Target, an N-acetyltransferase from Microbacteriaceae: MASYTSESAAKLDGFFIEHRAAEHRFVLLHDQASAATEPAARSDEAAPSREEIGHARYHLIGDDAIDFNGTFVSPPYRGTGLSELLAHHIVTHEVTQGRRMQASCWYIEEYLARHPELTSDRA

Starting nanobody, numbered sequentially along the chain: EVQLLESGGGLVQPGGSLRLSCAASGRTSSIIEMAWFRQAPGKERELVSEIYNYGTTYYADSVKGRFTISRDNSKNTLYLQMNSLKPEDTAVYYCNAVLRDGYWSEEYWGQGTLVTVSS

Structure prediction before any mutation:
Amino acid sequence: MASYTSESAAKLDGFFIEHRAAEHRFVLLHDQASAATEPAARSDEAAPSREEIGHARYHLIGDDAIDFNGTFVSPPYRGTGLSELLAHHIVTHEVTQGRRMQASCWYIEEYLARHPELTSDRA
Amino acid sequence: EVQLLESGGGLVQPGGSLRLSCAASGRTSSIIEMAWFRQAPGKERELVSEIYNYGTTYYADSVKGRFTISRDNSKNTLYLQMNSLKPEDTAVYYCNAVLRDGYWSEEYWGQGTLVTVSS
């Protein structure tokens, strides 16, 4: 599996991050050509087949804080940079802007410790 | 390693009440939070309510004041008391549990229980 340092590079191999606001989570998806299943699906009107391979959960605390409370990436996709892209995506997302960050999830806590620029006031 | 079994769904008139239960079995001592999600036909799944260890709770705005989440740790059972039910509460309700597995948070889902609110 390739190693990814940007979402743009990951998208070329079919990796996407979607915000599922109603579920209070971001999902990491893999749209792989080998998951294309039926010959009858043949145009852009066919829904892409996407496998959920990870997610990052959050809680909104009042109006002014957010807690990142759970992160999961499926074992085959660990060590590829995808989990760091997911962490970066959620901590920099609009839902986080203007809120104090907390991380009860150990993965996100360590990610923020390695990226102090993301916790400084550099809006 | 955790199994979740929902019960208590059914048909009820608007304004009525139901109590959903979710019995957890297996490695239940590793559960760090539990939640109810729901999905109506043709709609995205949404978080309804969540309870952490030691009792901190969350409710979606659409259910605040009407629904109450609770957990009986001695029975490893999650409850959702649903009062003042409305047709828009019609959905399959899913129990969800999160387990700490070191660095990662493992997630388990029940099979769902159908709630239909109709006059």

All structures and binding outcomes came from computational predictions of the complex, and none was measured.

## Candidate 1

Proline in place of the nanobody's Glu33, arginine in place of Tyr52, phenylalanine in place of Trp104 and glutamine in place of Ser105 were strongly disfavored by the calculation. No reliable pose emerged. The replacements disturbed all three CDRs, including Glu33's salt bridge to target Arg57, so none could be blamed alone.

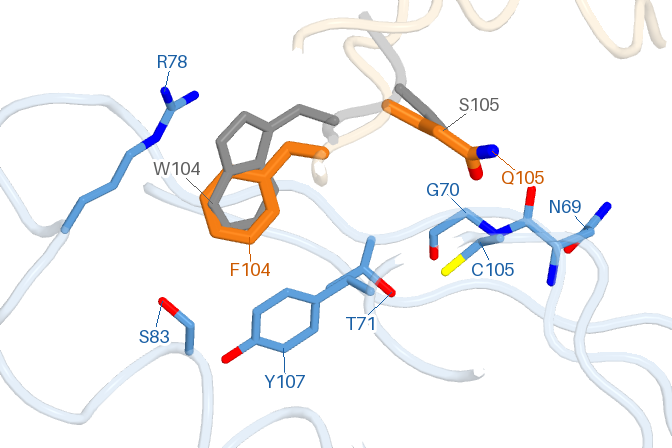
Phenylalanine in place of Trp104 and glutamine in place of Ser105 near target Thr71 and Tyr107, with old side chains gray, new ones orange and target residues blue. Dashes in these pictures mark polar contacts in a single prediction; a bond that most other predictions lack is treated as absent in the text.

## Candidate 2

Tyrosine in place of both Glu33 and Trp104 left predicted binding about the same, and neither was kept. In CDR1, Tyr33 traded the salt bridge with target Arg57 for packing and a hydrogen bond. In CDR3, Tyr104 retained tryptophan's packing partners and added a hydrogen bond to target Ser83.

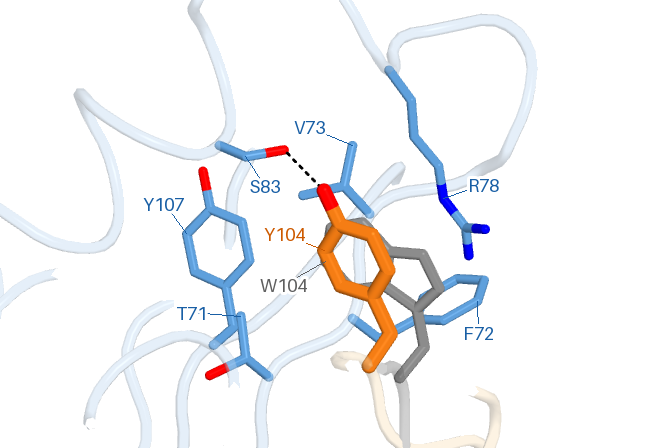
Tyrosine in place of Trp104, among target Phe72, Arg78, Ser83 and Tyr107.

## Candidate 3

Aspartate in place of Glu106 made no appreciable difference to the calculation and was dropped. The shorter CDR3 side chain only grazed target Phe72, where glutamate had packed, suggesting that this contact mattered little.

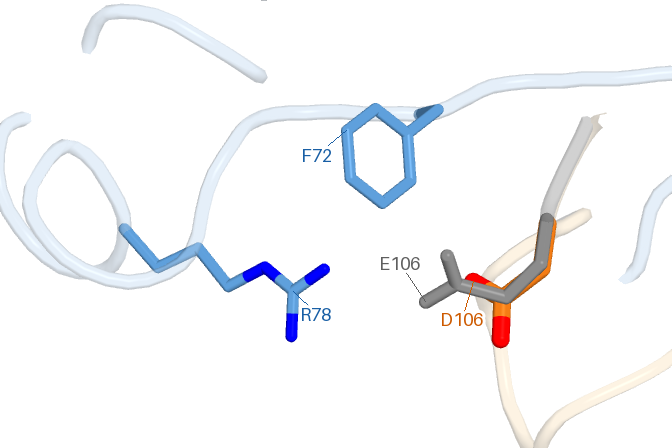
Aspartate in place of Glu106, near target Phe72 and Arg78.

## Candidate 4

With leucine in place of Tyr58 and asparagine in place of Tyr103, the nanobody was predicted to bind more weakly. Leu58 in CDR2 lost the hydrogen bond and packing with target His24 and rested against His59. Asn103 in CDR3 hardly reached target Trp106 and Tyr107, against which tyrosine had packed. Losing either ring could have been responsible.

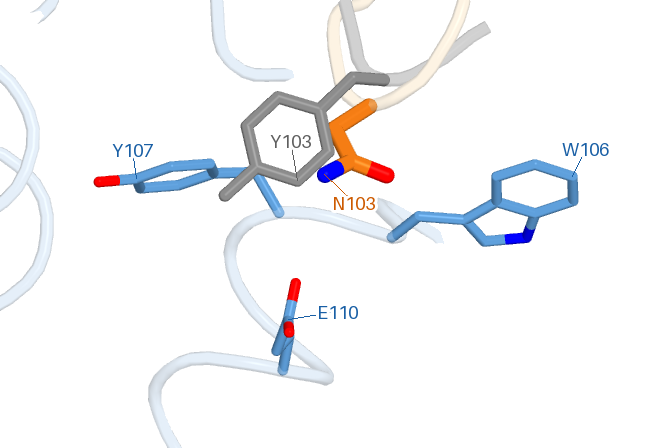
Asparagine in place of Tyr103, near target Trp106, Tyr107 and Glu110.

## Candidate 5

Phenylalanine in place of Tyr52 was favored by the calculation and entered the parent sequence. The CDR2 ring still lay against target His59, but the hydrogen bonds to His59 and Asn69 were gone. The contacts did not explain the gain; perhaps those bonds had not repaid the cost of stripping water from the hydroxyl.

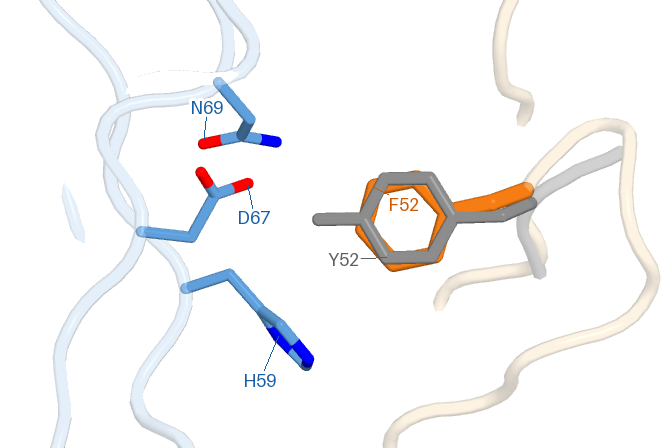
Phenylalanine in place of Tyr52, near target His59, Asp67 and Asn69.

## Candidate 6

This candidate combined serine in place of Thr56, tyrosine in place of Trp104, threonine in place of Ser105 and lysine in place of Glu106. It was predicted to bind more tightly and became the parent sequence.

Tyr104 again added a hydrogen bond to target Ser83. Thr105 preserved the packing against target Gly70 and the backbone pairing with Thr71, and made another hydrogen bond to that backbone. Binder Tyr103 gained a backbone hydrogen bond with target Tyr107, while Ser56 and Lys106 made no lasting contact. Similar bonds had appeared without benefit in candidate 2, so the source of the gain remained uncertain.

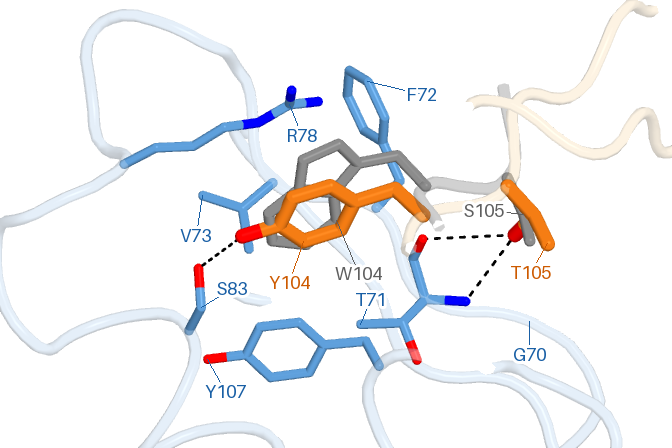
Tyrosine in place of Trp104 and threonine in place of Ser105, near target Gly70, Thr71 and Ser83.

## Candidate 7

Lysine in place of Phe52, aspartate in place of both Asn53 and Tyr54, and serine in place of Thr105 gave a nanobody predicted to bind far more weakly. Lys52 formed a salt bridge with target Asp67, but Ser105 lost the packing against target Gly70. Positions 53 and 54 had no stable contacts before or after, so any harm from the adjacent acids was probably indirect, perhaps through the shape of CDR2.

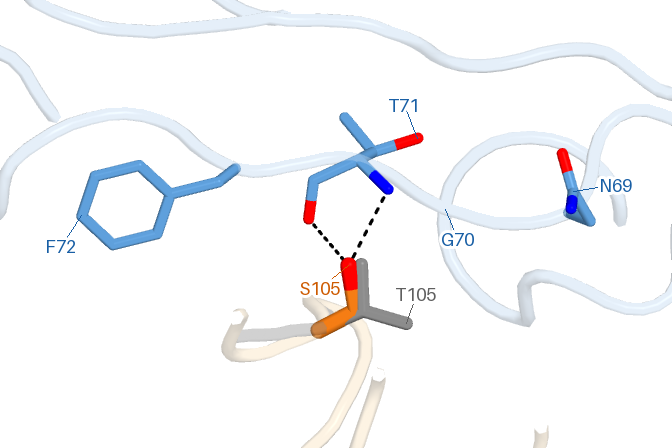
Serine in place of Thr105, near target Gly70 and Thr71.

## Candidate 8

Histidine in place of Tyr58 and phenylalanine in place of Tyr104 came out level with the parent sequence, which was retained. His58 kept target His59 but lost His24. Phe104 gave up target Val73 and Ser83 while keeping its other partners, implying that the hydroxyl was dispensable.

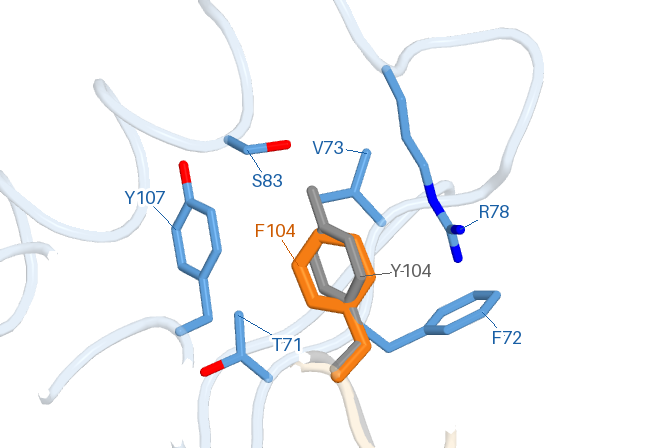
Phenylalanine in place of Tyr104, among target Phe72, Val73, Ser83 and Tyr107.

## Candidate 9

Phenylalanine in place of Arg100 and lysine in place of Gly102 were heavily disfavored, and the nanobody could not be placed with confidence. In the parent CDR3, Arg100 had lain against target Trp106, which Gly102 only brushed. The loop may have needed glycine's flexibility, arginine's contact or both.

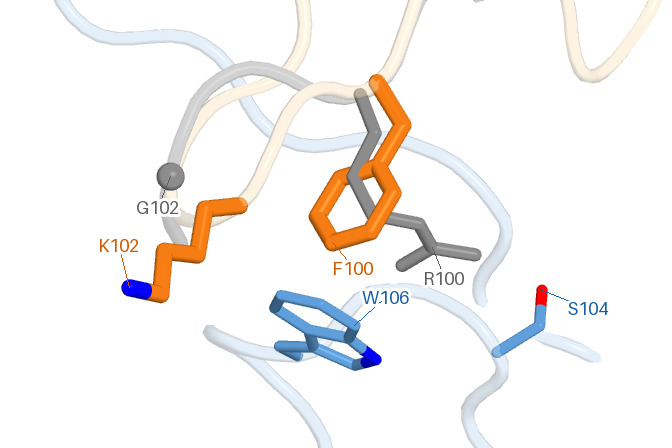
Phenylalanine in place of Arg100 and lysine in place of Gly102, overlaid on the parent pose near target Ser104 and Trp106.

## Candidate 10

With leucine in place of Glu50 and methionine in place of Thr105, predicted binding was much weaker and the pose uncertain. Leucine could not reproduce the CDR2 glutamate's salt bridge to target Arg57 or its hydrogen bond to His59. Methionine may also have crowded the backbone pairing with target Thr71.

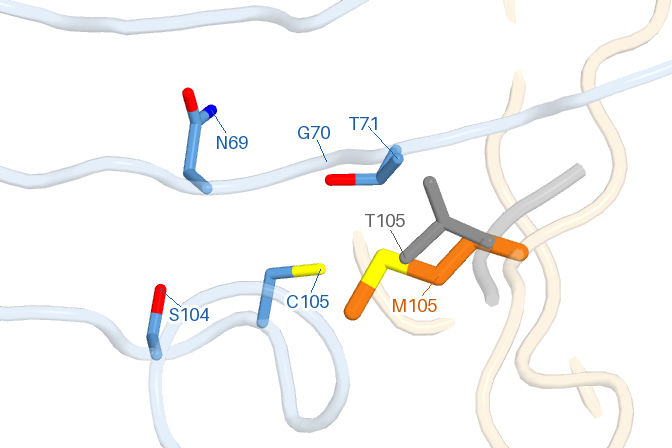
Methionine in place of Thr105, near target Gly70, Thr71 and Cys105.

## Candidate 11

Lysine in place of Phe52, now alone, left the prediction essentially unchanged and was not adopted. Lys52 packed against target His59, formed a salt bridge with Asp67 and hydrogen-bonded to Ser104. However, binder Glu33 lost its bridge to target Arg57 and sat near the like-charged Asp67, possibly cancelling the benefit. Lysine alone therefore did not account for candidate 7.

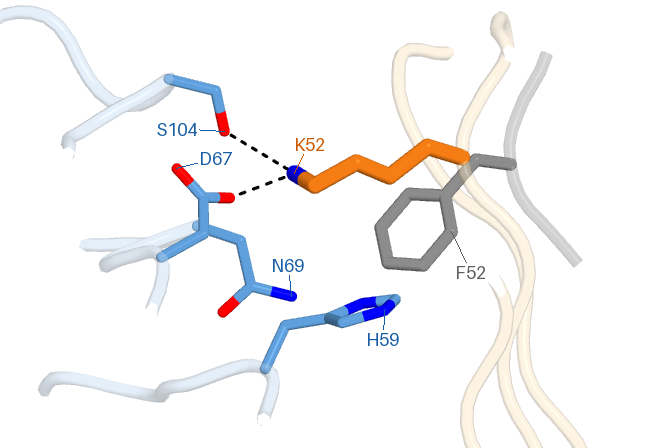
Lysine in place of Phe52, near target His59, Asp67 and Ser104.

## Candidate 12

Tyrosine in place of Glu33 together with lysine in place of Phe52 was favored, and both joined the parent sequence. Lys52 again paired with target Asp67, while Tyr33 hydrogen-bonded to that acid and packed against target His59 and Asn69. Neither replacement had brought a gain in candidates 2 or 11, which suggested cooperation: tyrosine plausibly removed the charge repulsion and supplied the ring packing that Phe52 had provided.

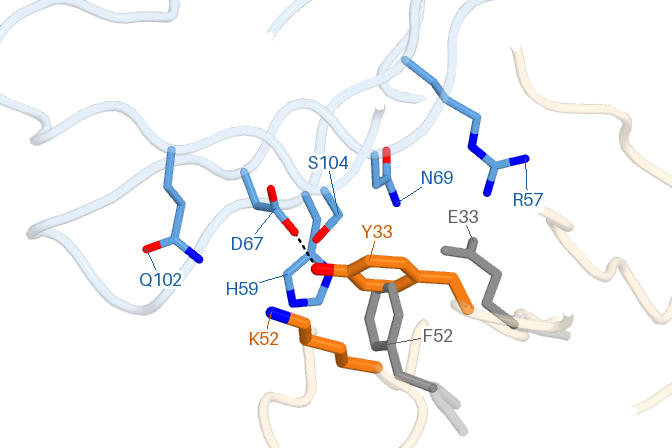
Tyrosine in place of Glu33 and lysine in place of Phe52, near target His59, Asp67 and Asn69.

## Candidate 13

The replacements were glutamine in place of Ala35, phenylalanine in place of Arg100, tryptophan in place of Tyr103 and serine in place of Glu107. The calculation strongly disfavored them and yielded no dependable pose. Losing Glu107's salt bridges to target Arg25 and Arg57 was one plausible cause, although Phe100 had also featured in candidate 9.

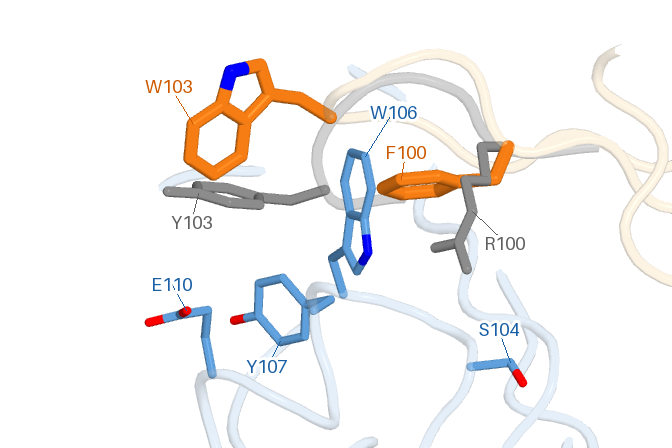
Tryptophan in place of Tyr103 and phenylalanine in place of Arg100, overlaid on the parent pose near target Trp106 and Tyr107.

## Candidate 14

A nanobody with lysine in place of Tyr33, phenylalanine in place of Tyr58, alanine in place of Val98 and threonine in place of Gly102 was predicted to bind far more weakly. Its pose was unresolved. Lys33 may have been repelled by binder Lys52 and target Arg57. Val98's packing against that arginine and Tyr58's hydrogen bond to target His24 were also at stake.

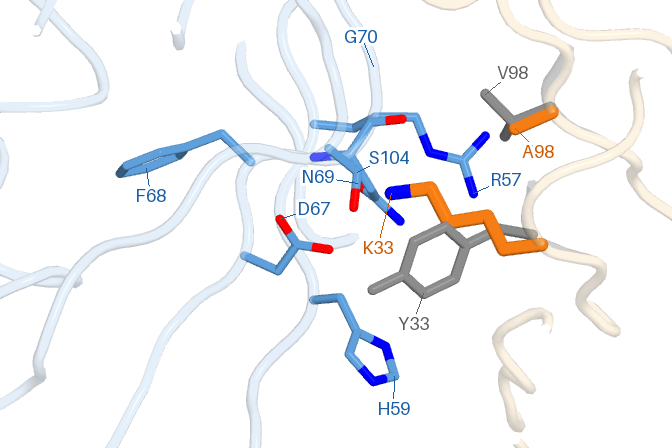
Lysine in place of Tyr33 and alanine in place of Val98, overlaid on the parent pose near target Arg57, His59 and Asp67.

## Candidate 15

Arginine in place of Tyr33 and serine in place of Thr105 were sharply disfavored, again without a trustworthy pose. Ser105 had supported a defined interface in the starting nanobody, so suspicion fell more on the positive charge at position 33, near target Arg57. Serine was not cleared, having also appeared in candidate 7.

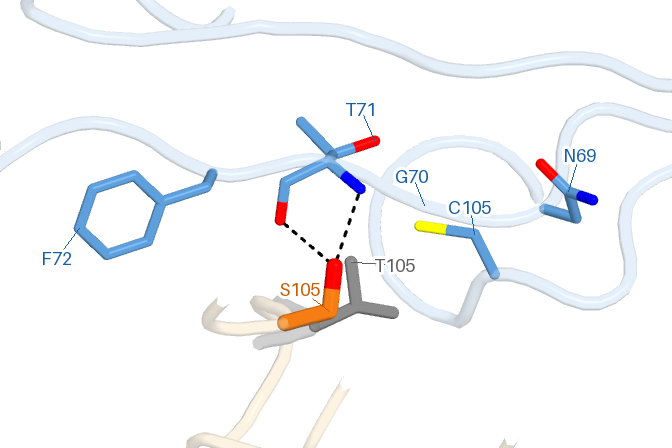
Serine in place of Thr105, near target Gly70, Thr71 and Cys105.

## Design and lessons

Candidate 12 was the best overall and was predicted to bind far more tightly than the start, with a confidently modelled interface. It carried forward Tyr33, Lys52, Ser56, Tyr104, Thr105 and Lys106.

Final sequence: EVQLLESGGGLVQPGGSLRLSCAASGRTSSIIYMAWFRQAPGKERELVSEIKNYGSTYYADSVKGRFTISRDNSKNTLYLQMNSLKPEDTAVYYCNAVLRDGYYTKEYWGQGTLVTVSS

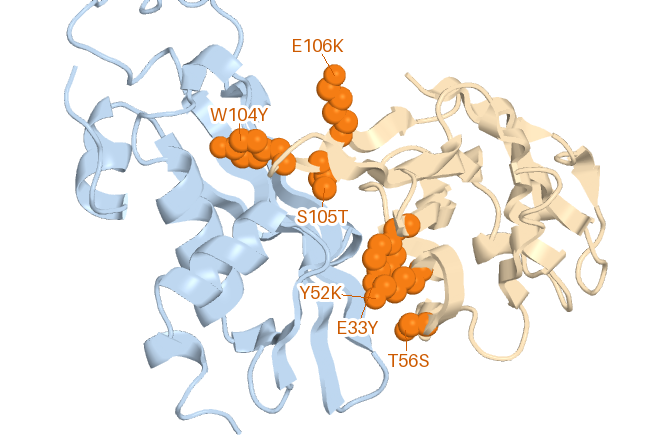
The final complex, with the target pale blue, the nanobody pale orange and side chains that differ from the start as orange spheres.

In CDR3, the predictions favored tyrosine at 103 against target Trp106 and Tyr107, an aromatic ring at 104 beside target Phe72 and Arg78, and a compact threonine at 105 pairing with target Thr71. In CDR1 and CDR2, they favored Tyr33 and Lys52 together around target Asp67. Binder Glu50 and Glu107 supplied acids for target Arg57, with Glu107 also reaching Arg25. Framework Phe37, Arg45, Glu46 and Leu47 covered target Ala22 to His24 but were never varied.

The changes to avoid, all inferred from combined replacements, were a positive charge at binder position 33, loss of the acid at 50 or 107, paired acids at 53 and 54, loss of the ring at 103, long side chains at 105, and replacement of Arg100 or Gly102.